The target is the lipoprotein LppV from Actinomycetes, or possibly one domain of it. The binding site is a face of beta strands and the loops around them, where exposed hydrophobic side chains lie among polar and charged ones.

Target sequence: MSNPYRPTDPTHASQAAASLQSLPSLEDTKNQLTAAIATVGQQISAIAPTVAWAWRDDESRSSGCPPPYEQSGGQEILLANYVSDVPIPDEQWKQAYDIAAKAANALGATAVTVFKDAPNNHDVQFSSETGTTLRFGSQKAALLSGGTGCRLPASKH

The starting design is a 65-residue minibinder: MITKKELKKLLEKDPETLKEYKDEFKKEYASQYSEEDKTIEKALGKMTKFELIRFLVDWVEINYF

Backbone model:
Amino acid sequence: MSNPYRPTDPTHASQAAASLQSLPSLEDTKNQLTAAIATVGQQISAIAPTVAWAWRDDESRSSGCPPPYEQSGGQEILLANYVSDVPIPDEQWKQAYDIAAKAANALGATAVTVFKDAPNNHDVQFSSETGTTLRFGSQKAALLSGGTGCRLPASKH
Amino acid sequence: MITKKELKKLLEKDPETLKEYKDEFKKEYASQYSEEDKTIEKALGKMTKFELIRFLVDWVEINYF
């Protein structure tokens, strides 16, 4: 009956593309996230000196964005991970969480999803209405991971 | 033992394995928060495949690597 492969109608596609123009570029959004994650890592290490962060793996860039943005030229970057092989001690988890939450809020990522909250095992994600995410977890390793959401590359801004 | 890169490629190419990892994540969540199963399903359902794969690779890194 319905065709799930219909393209977004032209009016909604235009509105979606216009909304991306009002957001920072893909590169600016990535740079904001990278700086925020580095700052969070530094502040967490200051309160938990056993925690030492390194950038690990490569970032990933999508070929495009999902509907309604599929015709916009937008893309999404998932940043390289910022990882500590020593997890955050539970005694400092609340303080570390507050550090990450403050940084996430400054990025507009005020919605929180809690995947795990148990002794020495935590995993949360902050998200914004425009798709920016910050993942923060700690069990065997501690991890900070960012996603830009759909944004226009600077060349298309 | 599978590397992170190998896991990522496997999840990209094999929908059954992707579903298995997603279901295992949900089982671990459900063991703690049975009433929140629907909330987790909605959160995972909002992810693109691109996002979900990285989400699951990161979950494995936090807990198993």
């Amino acid at each position: 009956m319905s065709n799930p492969y219909r393209p977004t109608d032209p009016t909604h596609a235009s509105q979606a593309a216009a909304s991306l123009q009002s957001l920072p570029s893909l590169e600016d959004t990535k740079n904001q996230l990278t700086a925020a994650i580095a700052t969070v890592g530094q502040q967490i290490s200051a309160i938990a000196p056993t925690v030492a962060w390194a950038w690990r793996d490569d970032e990933s860039r999508s070929s495009g964005c999902p509907p309604p943005y599929e015709q916009s030229g937008g893309q999404e970057i998932l940043l390289a991970n910022y990882v500590s092989d020593v997890p955050i001690p539970d005694e400092q988890w609340k303080q570390a969480y507050d550090i990450a939450a403050k940084a996430a809020n400054a990025l507009g990522a005020t919605a929180v999803t809690v995947f795990k909250d148990a002794p020495n095992n935590h995993d949360v994600q902050f998200s914004s209405e425009t798709g920016t995410t910050l993942r923060f977890g700690s069990q065997k390793a501690a991890l900070l991971s960012g996603g830009t959401g759909c944004r226009l590359p600077a060349s298309k801004h | 033992m599978i590397t992170k890169k190998e896991l990522k490629k496997l999840l990209e190419k094999d929908p059954e394995t992707l579903k298995e990892y997603k279901d295992e994540f949900k089982k671990e969540y459900a063991s703690q928060y049975s009433e929140e199963d629907k909330t987790i399903e909605k959160a995972l359902g909002k992810m693109t495949k691109f996002e979900l794969i990285r989400f699951l690779v990161d979950w494995v890194e936090i807990n198993y690597f």

All structures and binding outcomes here are computed predictions, not measurements.

The binder's fourth helix supplies most of the interface, running from target L78 past N81 and R135 to L143. Binder F25 and Y29 in helix 2, with I40 in helix 3, gather around target F115. Each variant is made from the best design so far and compared with it, and its mutations are kept only if it does better.

Is Y33->W with I62->T deleterious to binding? Yes, it is predicted to be severely deleterious. Binder loop residue Y33 only grazes the target, but I62 in helix 4 rests against target G137, S138, Q139 and L143. The variant cannot be placed reliably. Smaller, more polar threonine may fill that patch poorly, though the bulky tryptophan could also contribute.

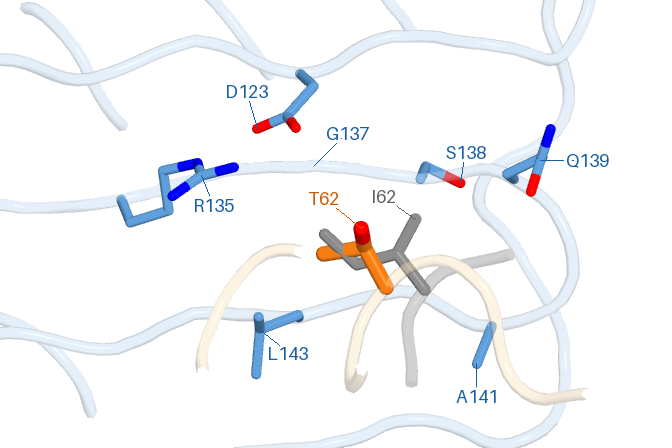
I62->T beside target G137, S138, Q139 and L143, with the old side chain gray, the new one orange and target residues blue. The close-ups each come from a single predicted structure, whose polar contacts are dashed; only those that persist from model to model count as bonds in the text.

Is the variant with R54->Y and I62->S predicted to bind more strongly? No, it appears to bind far more weakly, and its position on the target is uncertain. Binder R54 in helix 4 lies on target L78 and hydrogen-bonds to N81 and the L79 backbone. Tyrosine probably cannot reproduce those bonds, while serine removes most of the hydrophobic bulk at binder position 62.

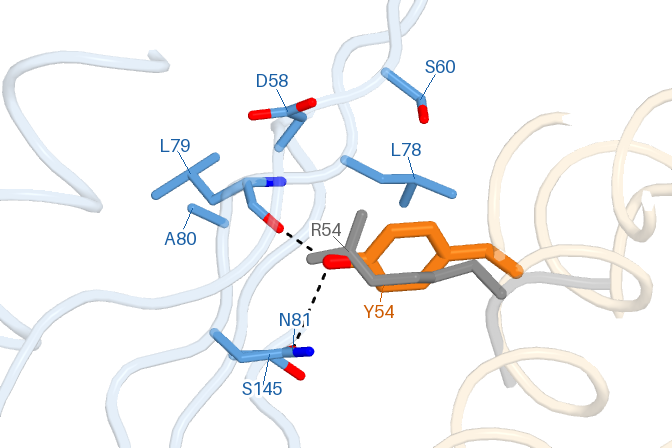
R54->Y beside target L78, L79, N81 and S145.

Can I order Y33->F with F50->M without worrying about losing binding? Yes, going by the prediction, binding should improve. Binder F33 settles against target F115, which the tyrosine only brushed. In helix 4, M50 keeps the contacts with target S60, R61, S62 and L78 but leaves E76. Binder R54 also gains hydrogen bonds to target S145 and the G146 backbone. Closer ring packing or methionine's flexibility may explain the gain, and both mutations are carried forward.

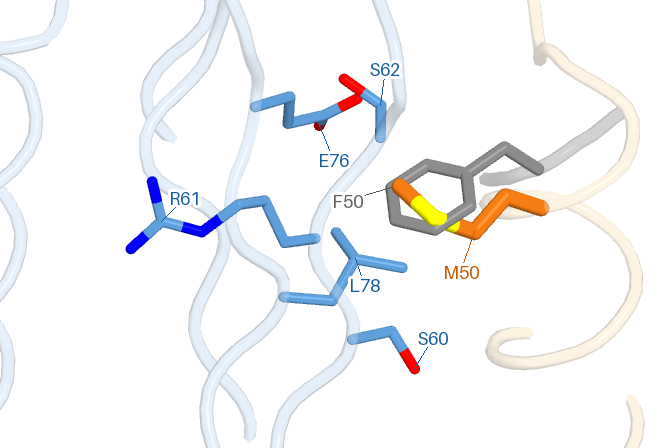
F50->M among target S60, R61, S62, E76 and L78.

How is the thermodynamic favourability of binding affected by E61->N and N63->M? It is predicted to fall sharply. In helix 4, binder E61 contacts target V83 and L143 and hydrogen-bonds to N81, while binder N63 bonds to target N121. No dependable complex emerges, but asparagine may be too short at 61, and methionine cannot replace the amide's bond at 63.

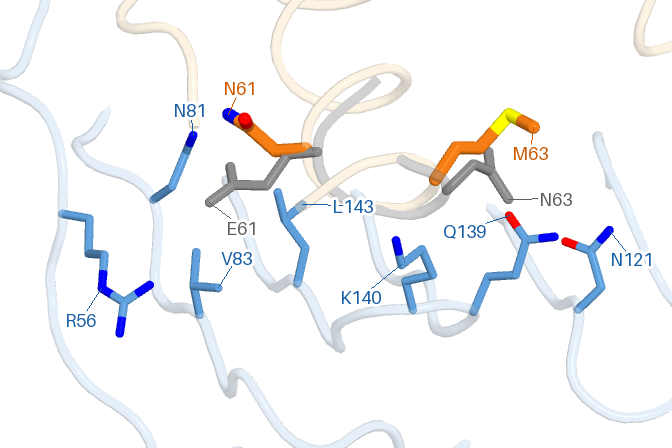
E61->N and N63->M near target N81, V83, N121 and L143.

Do E28->D, M50->L, F55->N and F65->L compromise binding relative to the best design so far? Yes, they compromise predicted binding. In helix 4, binder N55 adds a hydrogen bond to target R135 but gives up the ring's packing against target F115 and R135. Binder L50 loses target R61, and the terminal L65 remains marginal. A new salt bridge from binder D28 in helix 2 to target K116 apparently cannot make up for the lost packing.

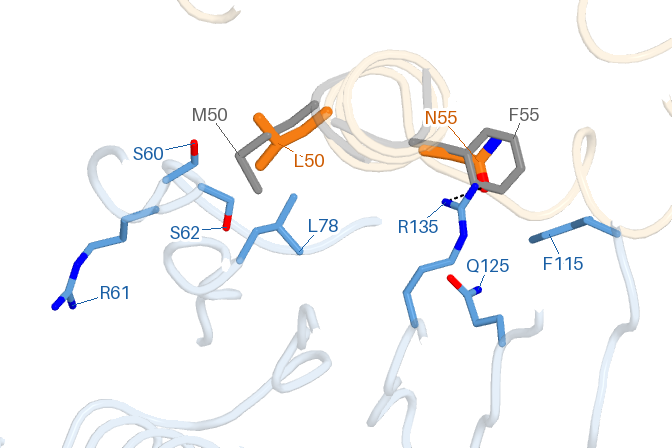
M50->L and F55->N with target R61, L78, F115 and R135.

If we introduce E28->N, R54->D, F55->M and E61->A, should we expect the binder to improve? No, expect a steep decline, with no trustworthy bound structure. Binder E28 hardly meets the target, but the other three positions all grip its strands. Shortening the side chains at 54 and 61, reversing the charge at 54 and removing the ring at 55 probably undermines helix 4's hold.

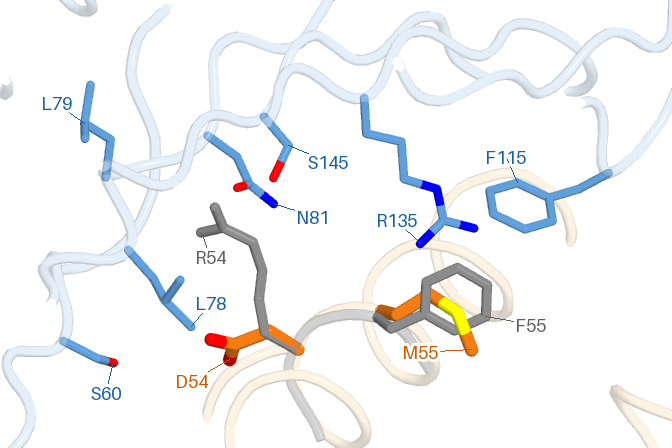
R54->D and F55->M, laid onto the earlier design's pose, near target L78, N81, F115 and R135.

Is Q32->V with F55->L deleterious to binding? Yes, the predicted loss is large. In helix 2, binder V32 loses glutamine's contact with target K116 and its hydrogen bond to the D117 backbone. Binder R54 also loses its bond to target S145. Binder L55 keeps the same partners as phenylalanine, so any cost of removing the ring is not evident from the contacts.

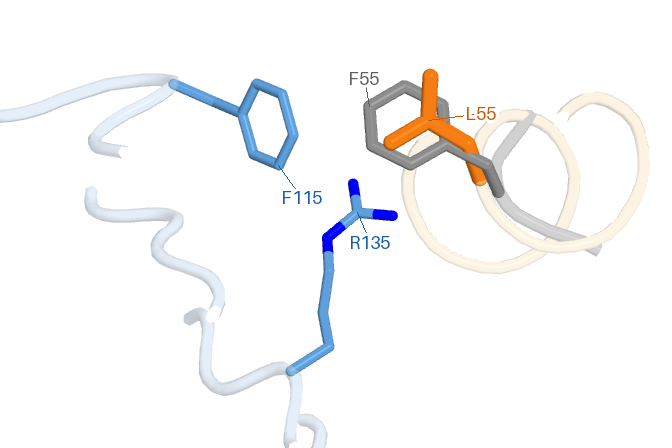
F55->L beside target F115 and R135.

Is the variant with F33->L and Y64->N predicted to bind more strongly? No, it appears to bind more weakly. Binder L33 only skims target V114 and F115, whereas phenylalanine sits against F115. Binder position 64, at the end of helix 4, hardly reaches target K140 either way. Lost aromatic packing is a plausible cause, despite some new contacts elsewhere.

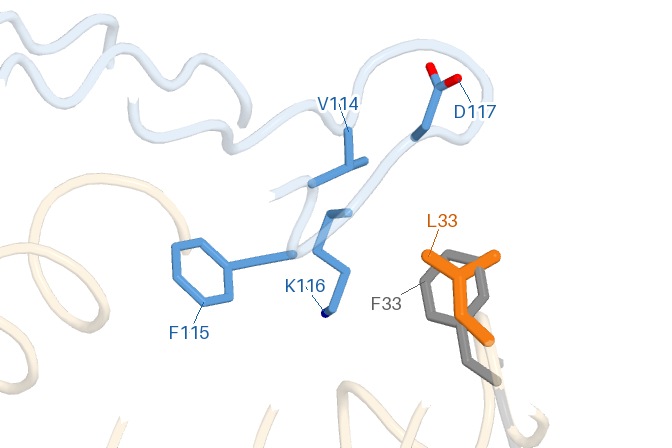
F33->L near target V114, F115, K116 and D117.

Can I order R54->L with E61->V without worrying about losing binding? No, binding is predicted to drop. Binder L54 still lies on target L78, and binder V61 on target V83 and L143, but the hydrogen bonds from both positions disappear. This suggests that hydrophobic contact alone is not enough around target N81.

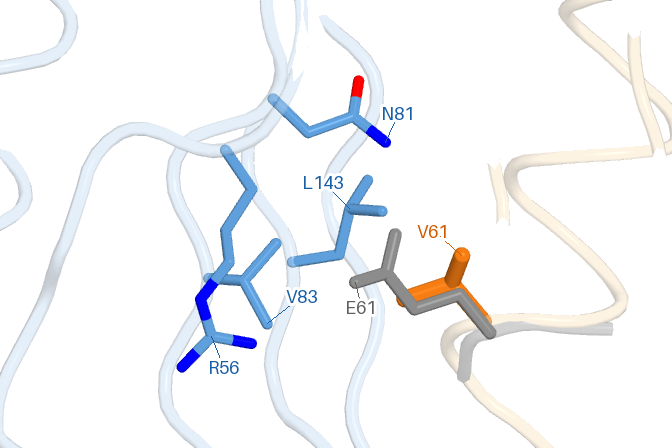
E61->V beside target R56, N81, V83 and L143.

How do K4->A and Y29->Q affect the thermodynamic favourability of binding? It is predicted to go down. Alanine removes the salt bridge from binder helix 1 to target D57, although binder K5 picks one up with target D58. Binder Q29 still meets target F115 but offers no ring, and binder Q32 loses its bond to the target backbone. Either mutation could be responsible.

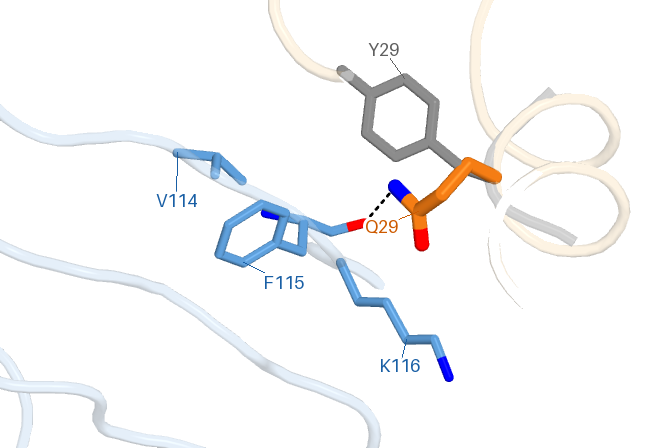
Y29->Q beside target V114, F115 and K116.

Do K8->Y and Y29->R compromise binding relative to the best design so far? Yes, modelled binding suffers. In helix 1, binder Y8 loses lysine's hydrogen bond to target S60. Binder R29 stays against target F115 and adds bonds to the V114 and F115 backbone, but binder Q32 lets go of target K116 and D117. The new contacts seem not to repay those lost.

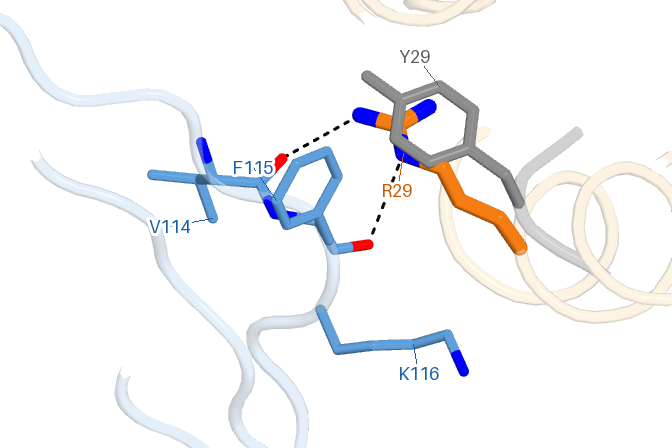
Y29->R beside target V114, F115 and K116.

If we introduce Y29->Q and M50->S, should we expect the binder to improve? No, expect a large decline. Binder S50 loses the target's S60 to S62 loop and scarcely reaches L78, probably because serine is too short. Binder Q29 now only grazes target F115, so two separate patches loosen together.

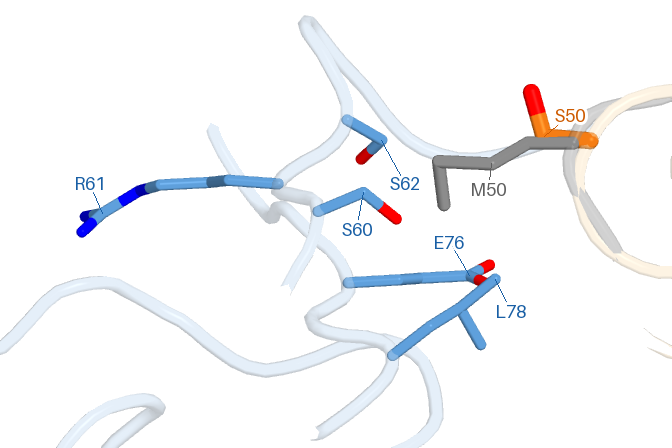
M50->S among target S60, R61, S62 and L78.

Are Q32->E, D58->N, N63->T and F65->N deleterious to binding? No, together they are predicted to be neutral. Binder E32 keeps the bond to the target D117 backbone, and binder N58 in helix 4 keeps those to target N81 and S145. Binder T63 bonds to target Q139 in place of N121, binder N65 settles on target K140 and A141, and binder R54 exchanges some partners. Gains and losses seem to balance, and these mutations are not kept.

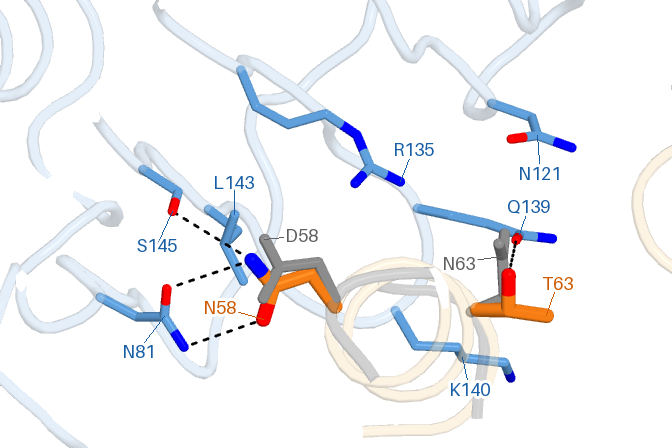
D58->N and N63->T with target N81, N121, Q139 and S145.

Is the variant with F33->M and R54->P predicted to bind more strongly? No, it appears to bind far more weakly, and no reliable placement is found. Proline cannot make arginine's hydrogen bonds to the target strands and is likely to distort helix 4. Methionine also removes a binder ring next to target F115.

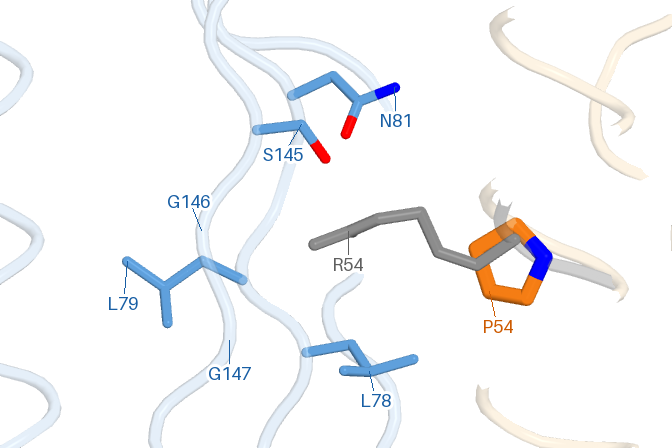
R54->P, laid onto the earlier design's pose, near target L78, L79, N81, S145 and G146.

Can I order F55->Y with E61->R without worrying about losing binding? No, predicted binding drops steeply, leaving the bound arrangement uncertain. Tyrosine adds a hydroxyl where binder F55 meets target F115 and R135. Arginine at binder position 61 removes a like-charge pairing with target D57, but may be repelled by target R56, the glutamate's salt-bridge partner in the starting design.

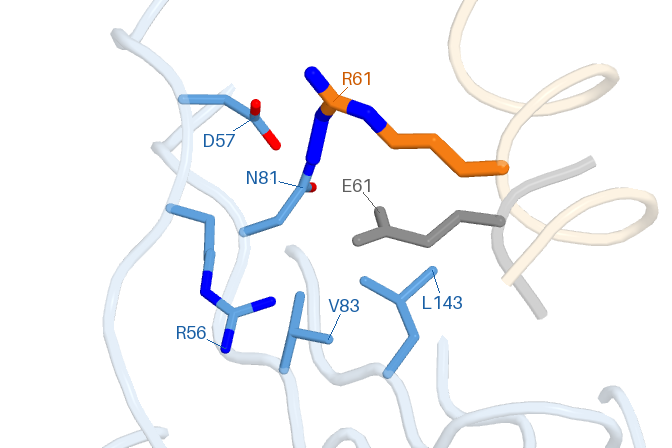
E61->R near target R56, D57, N81, V83 and L143.

How is the thermodynamic favourability of binding affected by A30->R, E51->Q, D58->Q and F65->L? It is predicted to go up. In helix 4, binder Q51 replaces a like-charge encounter with target E76 with a hydrogen bond and also reaches L78. Binder Q58, longer than aspartate, keeps the bonds to target N81 and S145 and adds one to R135, although binder R54 loses its bond to target N81. Binder R30 in helix 2 makes no lasting contact, and L65 only brushes target K140. The glutamines are the likeliest contributors, though neither is tested alone, and all four mutations are kept.

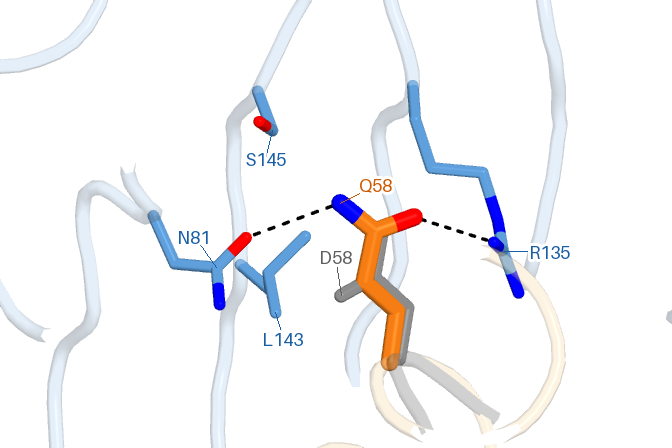
D58->Q among target N81, R135, L143 and S145.

The best design overall carries A30->R, Y33->F, F50->M, E51->Q, D58->Q and F65->L. It is predicted to bind far better than the starting design, and its interface is modelled with confidence.

Final sequence: MITKKELKKLLEKDPETLKEYKDEFKKEYRSQFSEEDKTIEKALGKMTKMQLIRFLVQWVEINYL

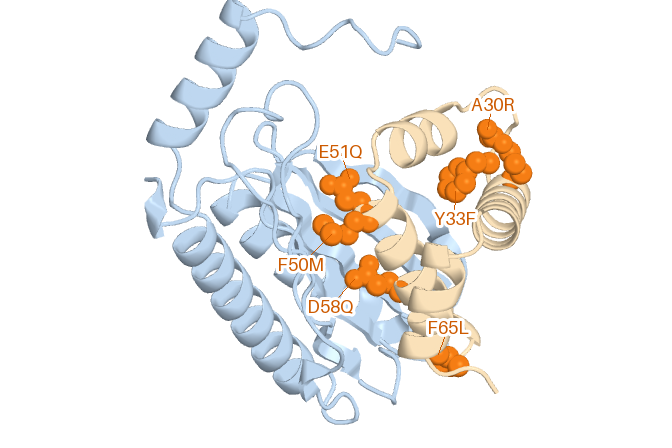
The final complex, with the target pale blue, the binder pale orange and side chains that differ from the start as orange spheres.

The predictions favor a binder whose fourth helix combines packing with hydrogen bonds across the target's strands, though every variant changes several residues, so preferences at single positions are inferences. For packing, they favor binder methionine at 50 against target L78 and the S60 loop, phenylalanine at 55 against target F115 and R135, and isoleucine at 62 beside target L143. For polar contacts, they favor neutral glutamine at 51 next to target E76, arginine at 54 reaching the target backbone, and glutamine at 58, where a negative charge seems unnecessary. Glutamate remains the preferred residue at binder position 61.

Outside that helix, the predictions favor binder tyrosine at 29 and phenylalanine at 33 near target F115, with a side chain at 32 that can hydrogen-bond to the target D117 backbone. Binder position 65 appears tolerant. The changes to avoid are small polar residues at 50 or 62, loss of the rings around target F115, and replacement of binder R54 or E61, all of which accompany weaker predicted binding.